Side-chain changes in a nanobody designed against an Acetobacter LprI-like protein

The target was the lysozyme inhibitor LprI-like N-terminal domain-containing protein from Acetobacter.

Target sequence: MVTKAFALTLVATLLTLPAYAYAQHMNDPNTPCRGVGPESKFTHCLYNAAQNADTHLQQTFQNIQGKIHGSDLENFQKMEKMWVLYKNSFCDAEYALYDGGSGGPSAHFACLEALTRHHEDELKTAYGRYLD

Starting nanobody, numbered sequentially rather than by an antibody scheme: EVQLLESGGGEVQPGGSLRLSCAASGFTFSTSQMSWYRQAPGKQREWVSTIAYDGVIRYAESVKGRFTISRDNAKNTLYLQMSSLRAEDTAVYYCAKARDFVGPNLEENFDYWGQGTLVTVKP

Here is the predicted structure of the unmutated complex.
């Protein structure tokens, strides 16, 4: 009377989603504009979110830049130039995965928003002592 | 590599029309904000018109009602239809792409520019 409880619990553990279940930035749970209406309104919302992220990053960048000097300033500016090239190349590559499909513009703007927001977080981490 | 190649310039009589084209490559055209600028001899470069990814359009007051910006995303081409041309429209016209969302205030982060196409409106 010992052998009927083991077969029903294994199926529930196989339904956990992998870390890549949301693939692409526009499907990330942290992406803005989730639940926004038709596709055109979703795309426009993401466009505005990417612009807002860029504005916030620009403010943080300028605040840090104004408070560092010499080789620290040179390294900071070089890092930012390299990051801009990385962001543009990465988001162009993610866009290309849609092969001209209608989801492409949303994917591009979501990528730009996410990388910009993440970069600002990294600046705040690395240079936080220069921020008020 | 971003490339912008303007064409369609030339000489025209006052009141005439020209259509400028800009062939674009090396970036995602359909999601980019695209602009036309112009520079008359001895003057600063001035903004003419902008078209956003979704087709929202802006014009400088000096060209409003006479110029029409458009884009063809399938051909990666920007257009400027110019009509009712005046002597003060004489300039080199430039196609431009803004750097994607890096703010206008970084000195090293300026628009990508074409070589320009000359428009001459005869007196």
């Amino acid at each position: 009377m010992v052998t009927k409880a083991f077969a029903l619990t294994l199926v529930a553990t196989l339904l956990t989603l992998p870390a890549y279940a949301y693939a692409q930035h526009m499907n990330d749970p942290n992406t803005p504009c989730r639940g926004v209406g038709p596709e055109s309104k979703f795309t426009h919302c993401l466009y505005n979110a990417a612009q807002n992220a860029d504005t916030h990053l620009q403010q943080t960048f300028q605040n840090i830049q104004g408070k560092i000097h010499g080789s620290d300033l040179e390294n900071f500016q070089k890092m930012e130039k390299m990051w801009v090239l990385y962001k543009n190349s990465f988001c162009d590559a993610e866009y290309a995965l849609y092969d001209g499909g209608s989801g492409g513009p949303s994917a591009h703007f979501a990528c730009l928003e996410a990388l910009t927001r993440h970069h600002e977080d990294e600046l705040k981490t690395a240079y936080g002592r220069y921020l008020d | 590599e971003v490339q912008l190649l303007e064409s369609g310039g030339g000489e025209v009589q006052p009141g005439g029309s020209l259509r400028l084209s800009c062939a674009a490559s090396g970036f995602t055209f359909s999601t980019s904000q695209m602009s036309w600028y112009r520079q008359a001899p001895g003057k600063q470069r001035e903004w003419v018109s902008t078209i956003a990814y979704d087709g929202v359009i802006r014009y400088a007051e000096s060209v409003k009602g006479r110029f029409t910006i458009s884009r063809d995303n399938a051909k990666n081409t920007l257009y400027l239809q110019m009509s009712s041309l005046r002597a003060e429209d004489t300039a080199v016209y430039y196609c431009a792409k803004a750097r994607d969302f890096v703010g206008p205030n970084l000195e090293e982060n300026f628009d990508y520019w074409g070589q320009g196409t000359l428009v001459t409106v005869k007196p």

Nothing here was measured; all structures and effects on binding were computed.

Variant 1. Tyr53→Ser in CDR2 and Phe101→Tyr in CDR3 were made in the starting binder, the first lead. Tyr53 had rested against target Thr43, Tyr47 and Phe109 and hydrogen-bonded to the His44 backbone, while Phe101 had contacted target Tyr47, Ala50, Gln51, Asp54 and Leu112. When it came to this pair, predicted binding got worse, and neither change was kept. The variant could not be placed reliably on the target. Loss of the ring at position 53 was one possible cause, although the two effects could not be separated.

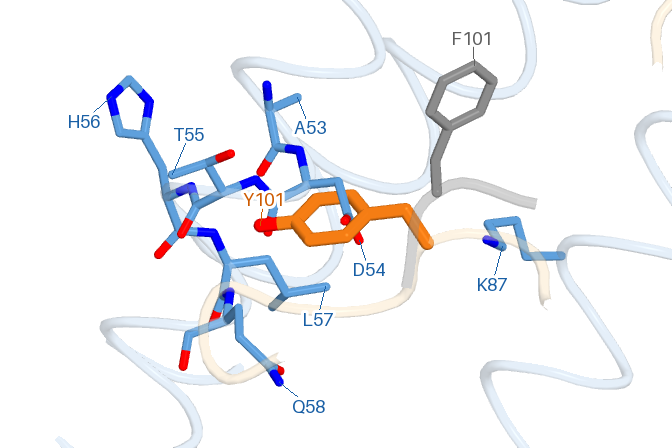
Phe101→Tyr laid onto the starting pose, with the old side chain gray, the new one orange, and target residues including Asp54, Leu57 and Lys87 blue. These views use one predicted model apiece and draw its polar contacts as dashes; the text goes by what most predictions agree on, which may be fewer bonds.

Variant 2. Val102→Ser and Leu106→Thr both lay in CDR3. The Val102 backbone had hydrogen-bonded to target Asp54, whereas Leu106 had made no consistent contact. Predicted binding was essentially unaffected, and the lead stood. Ser102 kept the bond and also met target Trp83 and Lys87, while Thr106 found no steady partner. A bond made by the backbone could presumably survive a change of side chain.

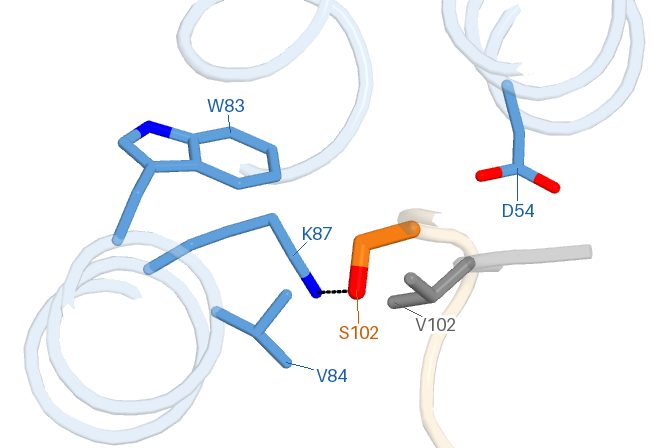
Val102→Ser beside target Asp54, Trp83, Val84 and Lys87.

Variant 3. Ile57→Lys replaced a CDR2 residue with no lasting target contact. Adding it was expected to make little difference to binding, and it was not retained. The lysine also stayed clear of the target, probably leaving its charge in solvent.

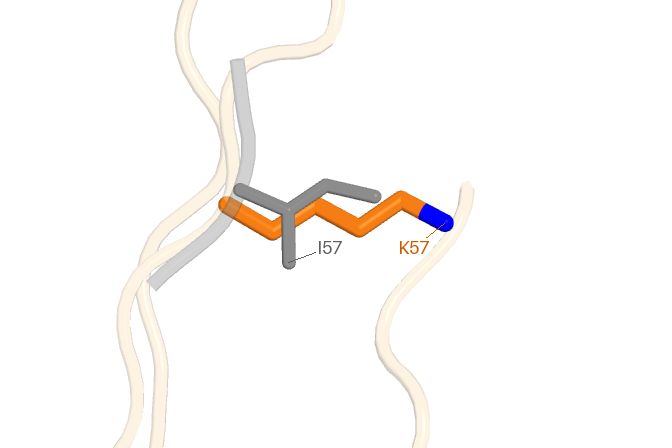
Ile57→Lys, with no target residue near enough to draw.

Variant 4. Ser30→Arg and Gln33→Asn altered CDR1, where Ser30 had hydrogen-bonded to target Tyr95 and Gln33 had only grazed target Tyr47. With these changes, the binder ranked far above the current lead in predicted binding and replaced it. Arg30 lay against target Tyr95 and Pro105, and Asn33 hydrogen-bonded to Tyr47. In CDR3, Asp100 gained a hydrogen bond to target Tyr47 and the Phe101 backbone gained one to target Lys87, although Phe101 lost its packing and Val102 its bond with target Asp54. The long arginine may have covered more surface and the shorter amide may have aligned better, but neither was tested alone.

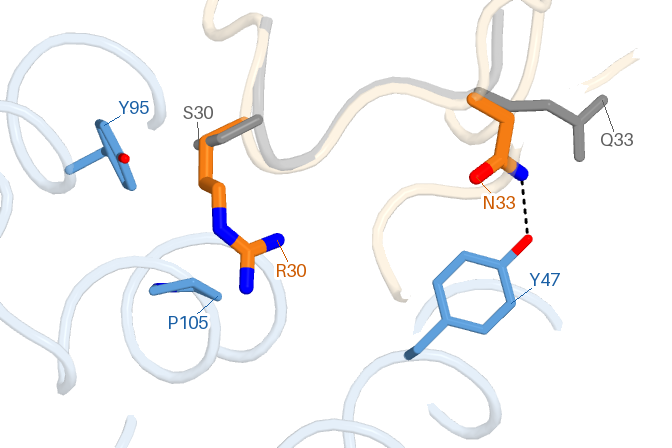
Ser30→Arg and Gln33→Asn with target Tyr47, Tyr95 and Pro105.

Variant 5. Asp54→Asn in the binder's CDR2 accompanied Val102→Gly. Both old residues had made only marginal contact, binder Asp54 with target His44, and Val102 with target Asp54, Val84 and Lys87. Against the current lead, computed binding was better, and both changes were carried forward. Asn54 remained at the fringe of His44, while the Gly102 backbone hydrogen-bonded to target Asp54 and Lys87. Target Asp54 also gained a salt bridge with binder Arg99 and contact with Phe101, which left target Phe109 and Leu112. Binder Asp100 lost its bond to target Tyr47 and approached the like-charged Asp92. Glycine's flexibility may have let the loop settle differently.

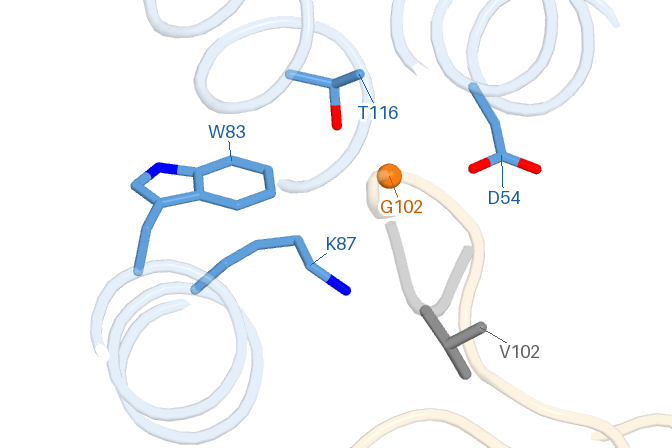
Val102→Gly near target Asp54, Trp83, Lys87 and Thr116, with the old binder laid onto the new pose.

Variant 6. Thr28→Phe in CDR1 was paired with Gly102→Trp. Thr28 had hydrogen-bonded to target Asp92 and touched Tyr95 and His108, while Gly102 had bonded to target Asp54 and Lys87. The variant was predicted to engage the target less strongly than the current lead did and was dropped. Phe28 lay against target Asp92, Tyr95 and Ala96 without a hydrogen bond, and Trp102 merely brushed target Gln51. Binder Arg30 and Phe101 lost their packing with target Tyr95 and Asp54, respectively. The added bulk apparently did not repay the lost hydrogen bonds.

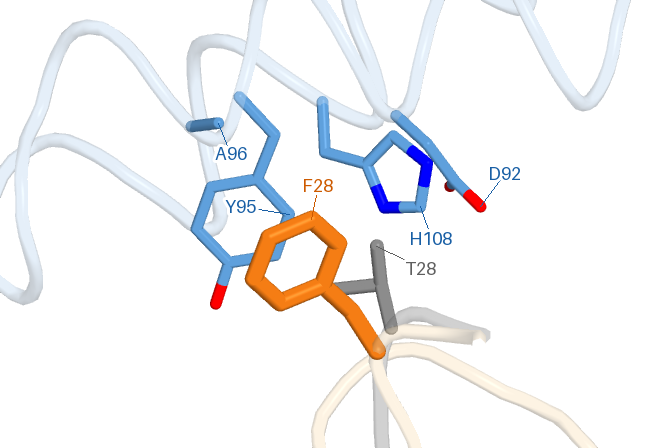
Thr28→Phe with target Asp92, Tyr95, Ala96 and His108.

Variant 7. Thr28→Lys came with Arg30→Tyr. Thr28 had contacted target Asp92, Tyr95 and His108, while Arg30 had rested on target Tyr95 and Pro105 and, in this lead, hydrogen-bonded to the backbone of target Gly100 and Gly101. For this pair, predicted binding got much worse, and the lead was kept. No dependable pose emerged. Either change could have disrupted the hydrogen bonds positioning CDR1.

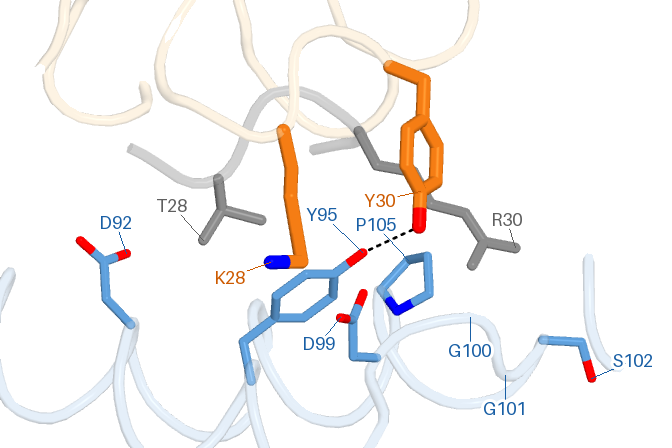
Thr28→Lys and Arg30→Tyr among target residues including Asp92, Tyr95, Gly100, Gly101 and Pro105.

Variant 8. Asp100→Leu removed a binder carboxylate that had sat near the similarly charged target Asp92. Modelled binding suffered, and aspartate was retained. Leu100 met target Tyr47 and Phe109, but the backbone bonds from binder Gly102 to target Lys87 and from binder Gly103 to target Asp54 disappeared, as did the contact of binder Asn109 with target Val84. Disturbing the rest of the loop probably outweighed any relief from charge repulsion.

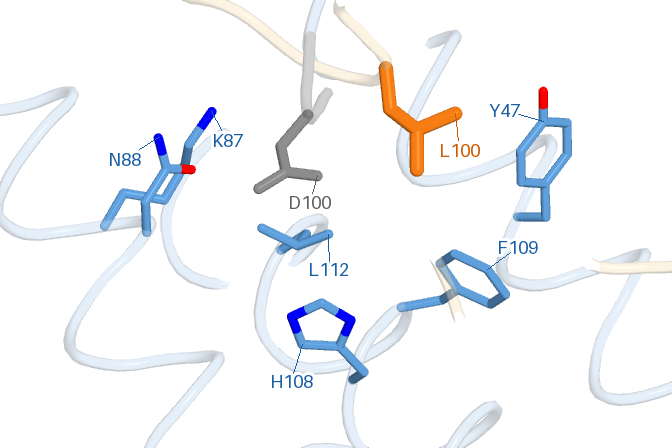
Asp100→Leu among target residues including Tyr47, Lys87 and Phe109.

Variant 9. Phe101→Met replaced the ring lying against target Tyr47, Ala50, Gln51 and Asp54. Adding it was expected to leave binding about the same, and phenylalanine stayed. Met101 kept the first three contacts and the backbone bond to target Lys87, trading Asp54 for Phe109. A long, flexible hydrophobic chain seemed able to stand in for the ring.

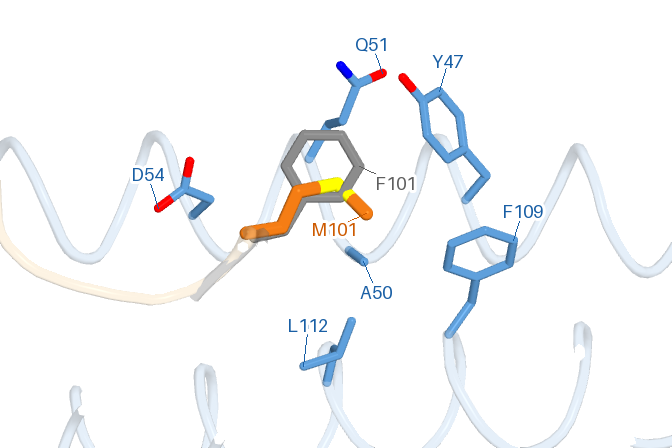
Phe101→Met with target Tyr47, Ala50, Gln51, Asp54, Phe109 and Leu112.

Variant 10. Asn54→His changed a binder residue that had only skimmed target His44. With it, the binder ranked far below the current lead in predicted binding and was set aside. The pose was too uncertain for contacts to explain the drop, although a larger ring may have crowded this edge of the interface.

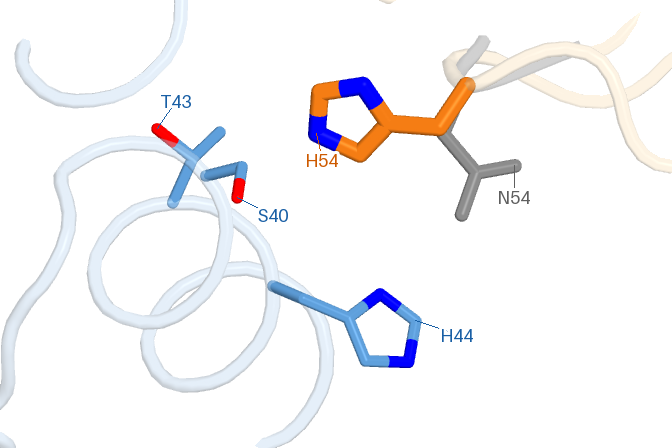
Asn54→His laid onto the earlier design's pose, near target Ser40, Thr43 and His44.

Variant 11. Asn54→Asp restored the binder's original residue where asparagine had lightly touched target His44. Relative to the current lead, computed binding was better, and this variant became the lead. Contact with His44 remained slight, while binder Asp100 gained packing against target Leu112. A small, negatively charged group may have suited the nearby histidine, though no direct bond appeared. This design differed from variant 4 only by Val102→Gly, which isolated the glycine as favorable.

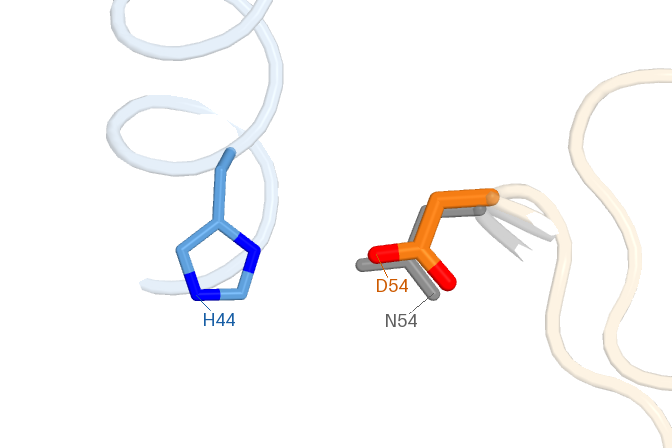
Asn54→Asp beside target His44.

Variant 12. Ile57→Thr was combined with Phe101→Val. Ile57 had lacked a steady partner, whereas Phe101 had covered target Tyr47, Ala50, Gln51 and Asp54. The variant was predicted to engage the target less strongly than the current lead did and was discarded. Thr57 made no stable contact. Val101 kept the backbone bond to target Lys87 but no longer reached Tyr47 or Gln51, and binder Asp100 left target Leu112. The short, branched valine was the likelier cause, though it was not tested alone.

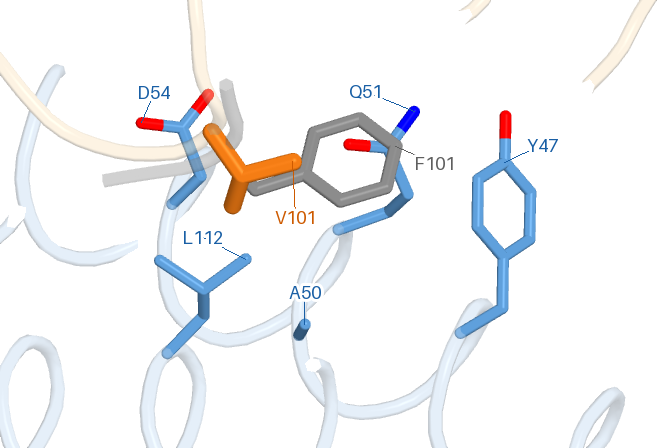
Phe101→Val with target Tyr47, Ala50, Gln51, Asp54 and Leu112.

Variant 13. Tyr53→Ile replaced a residue that had hydrogen-bonded to target His44 and leaned on Tyr47 and Phe109. Here, predicted binding got much worse, and tyrosine was kept. No reliable placement was found. Isoleucine lacks both the flat ring and the hydroxyl, so it probably could supply neither the aromatic packing nor the hydrogen bond.

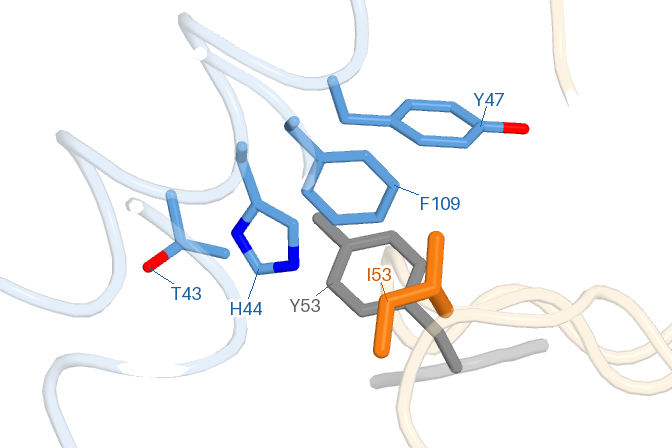
Tyr53→Ile with target Thr43, His44, Tyr47 and Phe109.

Variant 14. Asp100→Leu and Phe101→Val changed neighboring CDR3 residues. Asp100 had touched target Leu112 and sat near Asp92, while Phe101 had spanned the target helix from Tyr47 to Asp54. Modelled binding suffered greatly, and the lead stood. Leu100 contacted only target Tyr47. Val101 met target Ala50 and Leu112, and its backbone bonded to Gln51 instead of Lys87. Together the changes may have shifted how the loop was seated.

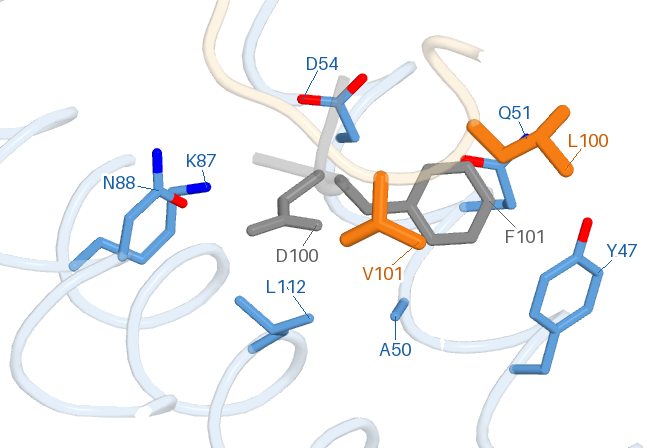
Asp100→Leu and Phe101→Val among target residues including Tyr47, Ala50, Gln51, Lys87 and Leu112.

Variant 15. Ala52→Ile in CDR2 accompanied Phe101→Val. Ala52 had made no persistent contact, and Phe101 had lain on target Tyr47, Ala50, Gln51 and Asp54. Adding the pair was expected to make binding weaker, and it was not adopted. Ile52 gained no steady partner. Val101 touched target Ala50, Gln51, Asp54 and Leu112 and kept the Lys87 bond, while binder Tyr53 gained target Thr43 and binder Asp100 lost target Leu112. In all three Val101 variants that residue missed target Tyr47, suggesting that its reach mattered.

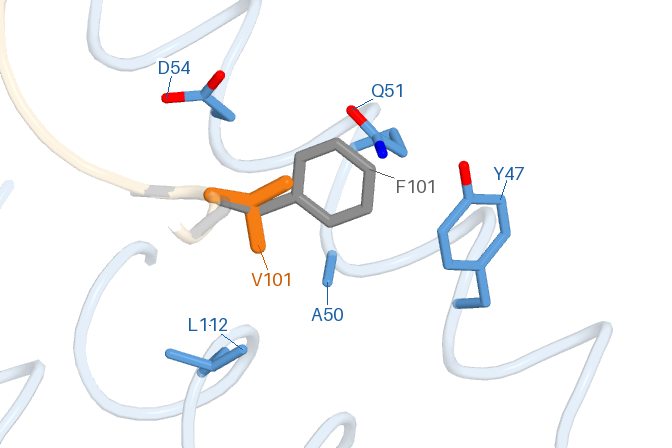
Phe101→Val beside target Tyr47, Ala50, Gln51, Asp54 and Leu112.

The best design overall was variant 11, which differed from the start by Ser30→Arg, Gln33→Asn and Val102→Gly. Its predicted binding was far better than that of the starting nanobody, and its interface was modelled with moderate confidence.

Final sequence: EVQLLESGGGEVQPGGSLRLSCAASGFTFRTSNMSWYRQAPGKQREWVSTIAYDGVIRYAESVKGRFTISRDNAKNTLYLQMSSLRAEDTAVYYCAKARDFGGPNLEENFDYWGQGTLVTVKP

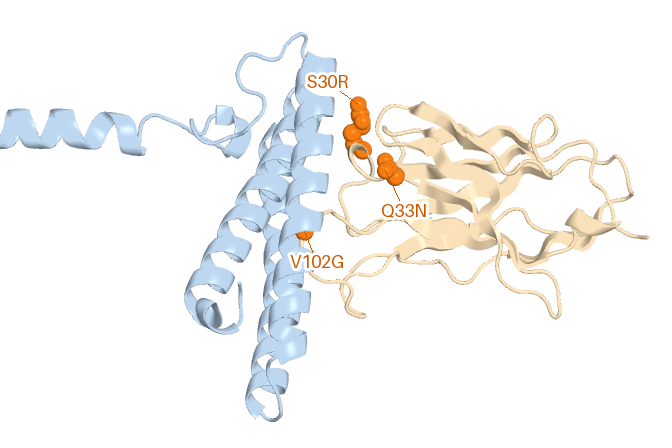
The final complex, with the target pale blue, the binder pale orange, and side chains that differ from the start as orange spheres.

The predictions favored a binder whose CDR1 and CDR2 met the target's aromatic residues with both packing and hydrogen bonds. In CDR1, this meant the small, polar Thr28 and Thr31 bonding to target Asp92 and His108, respectively, along with a long Arg30 over target Tyr95 and Pro105 and a short Asn33 amide at target Tyr47. In CDR2, it meant the aromatic Tyr53 against target His44, Tyr47 and Phe109, and aspartate at position 54.

In CDR3, the predictions favored aspartate at 100, a large hydrophobic residue such as phenylalanine or methionine at 101, and glycine at 102. The backbone of residues 101 to 103 bonded to target Asp54 and Lys87, supported by the Arg99 salt bridge to target Asp54. Further along, binder Pro104 and Leu106 covered target Phe61, and binder Glu108 paired with target Lys81. The predictions disfavored Ile53, His54 and Leu100 individually, the pairs Ser53 with Tyr101, Phe28 with Trp102 and Lys28 with Tyr30, and every combination containing Val101. Extra hydrophobic contact was not favored where it cost the loop its backbone hydrogen bonds.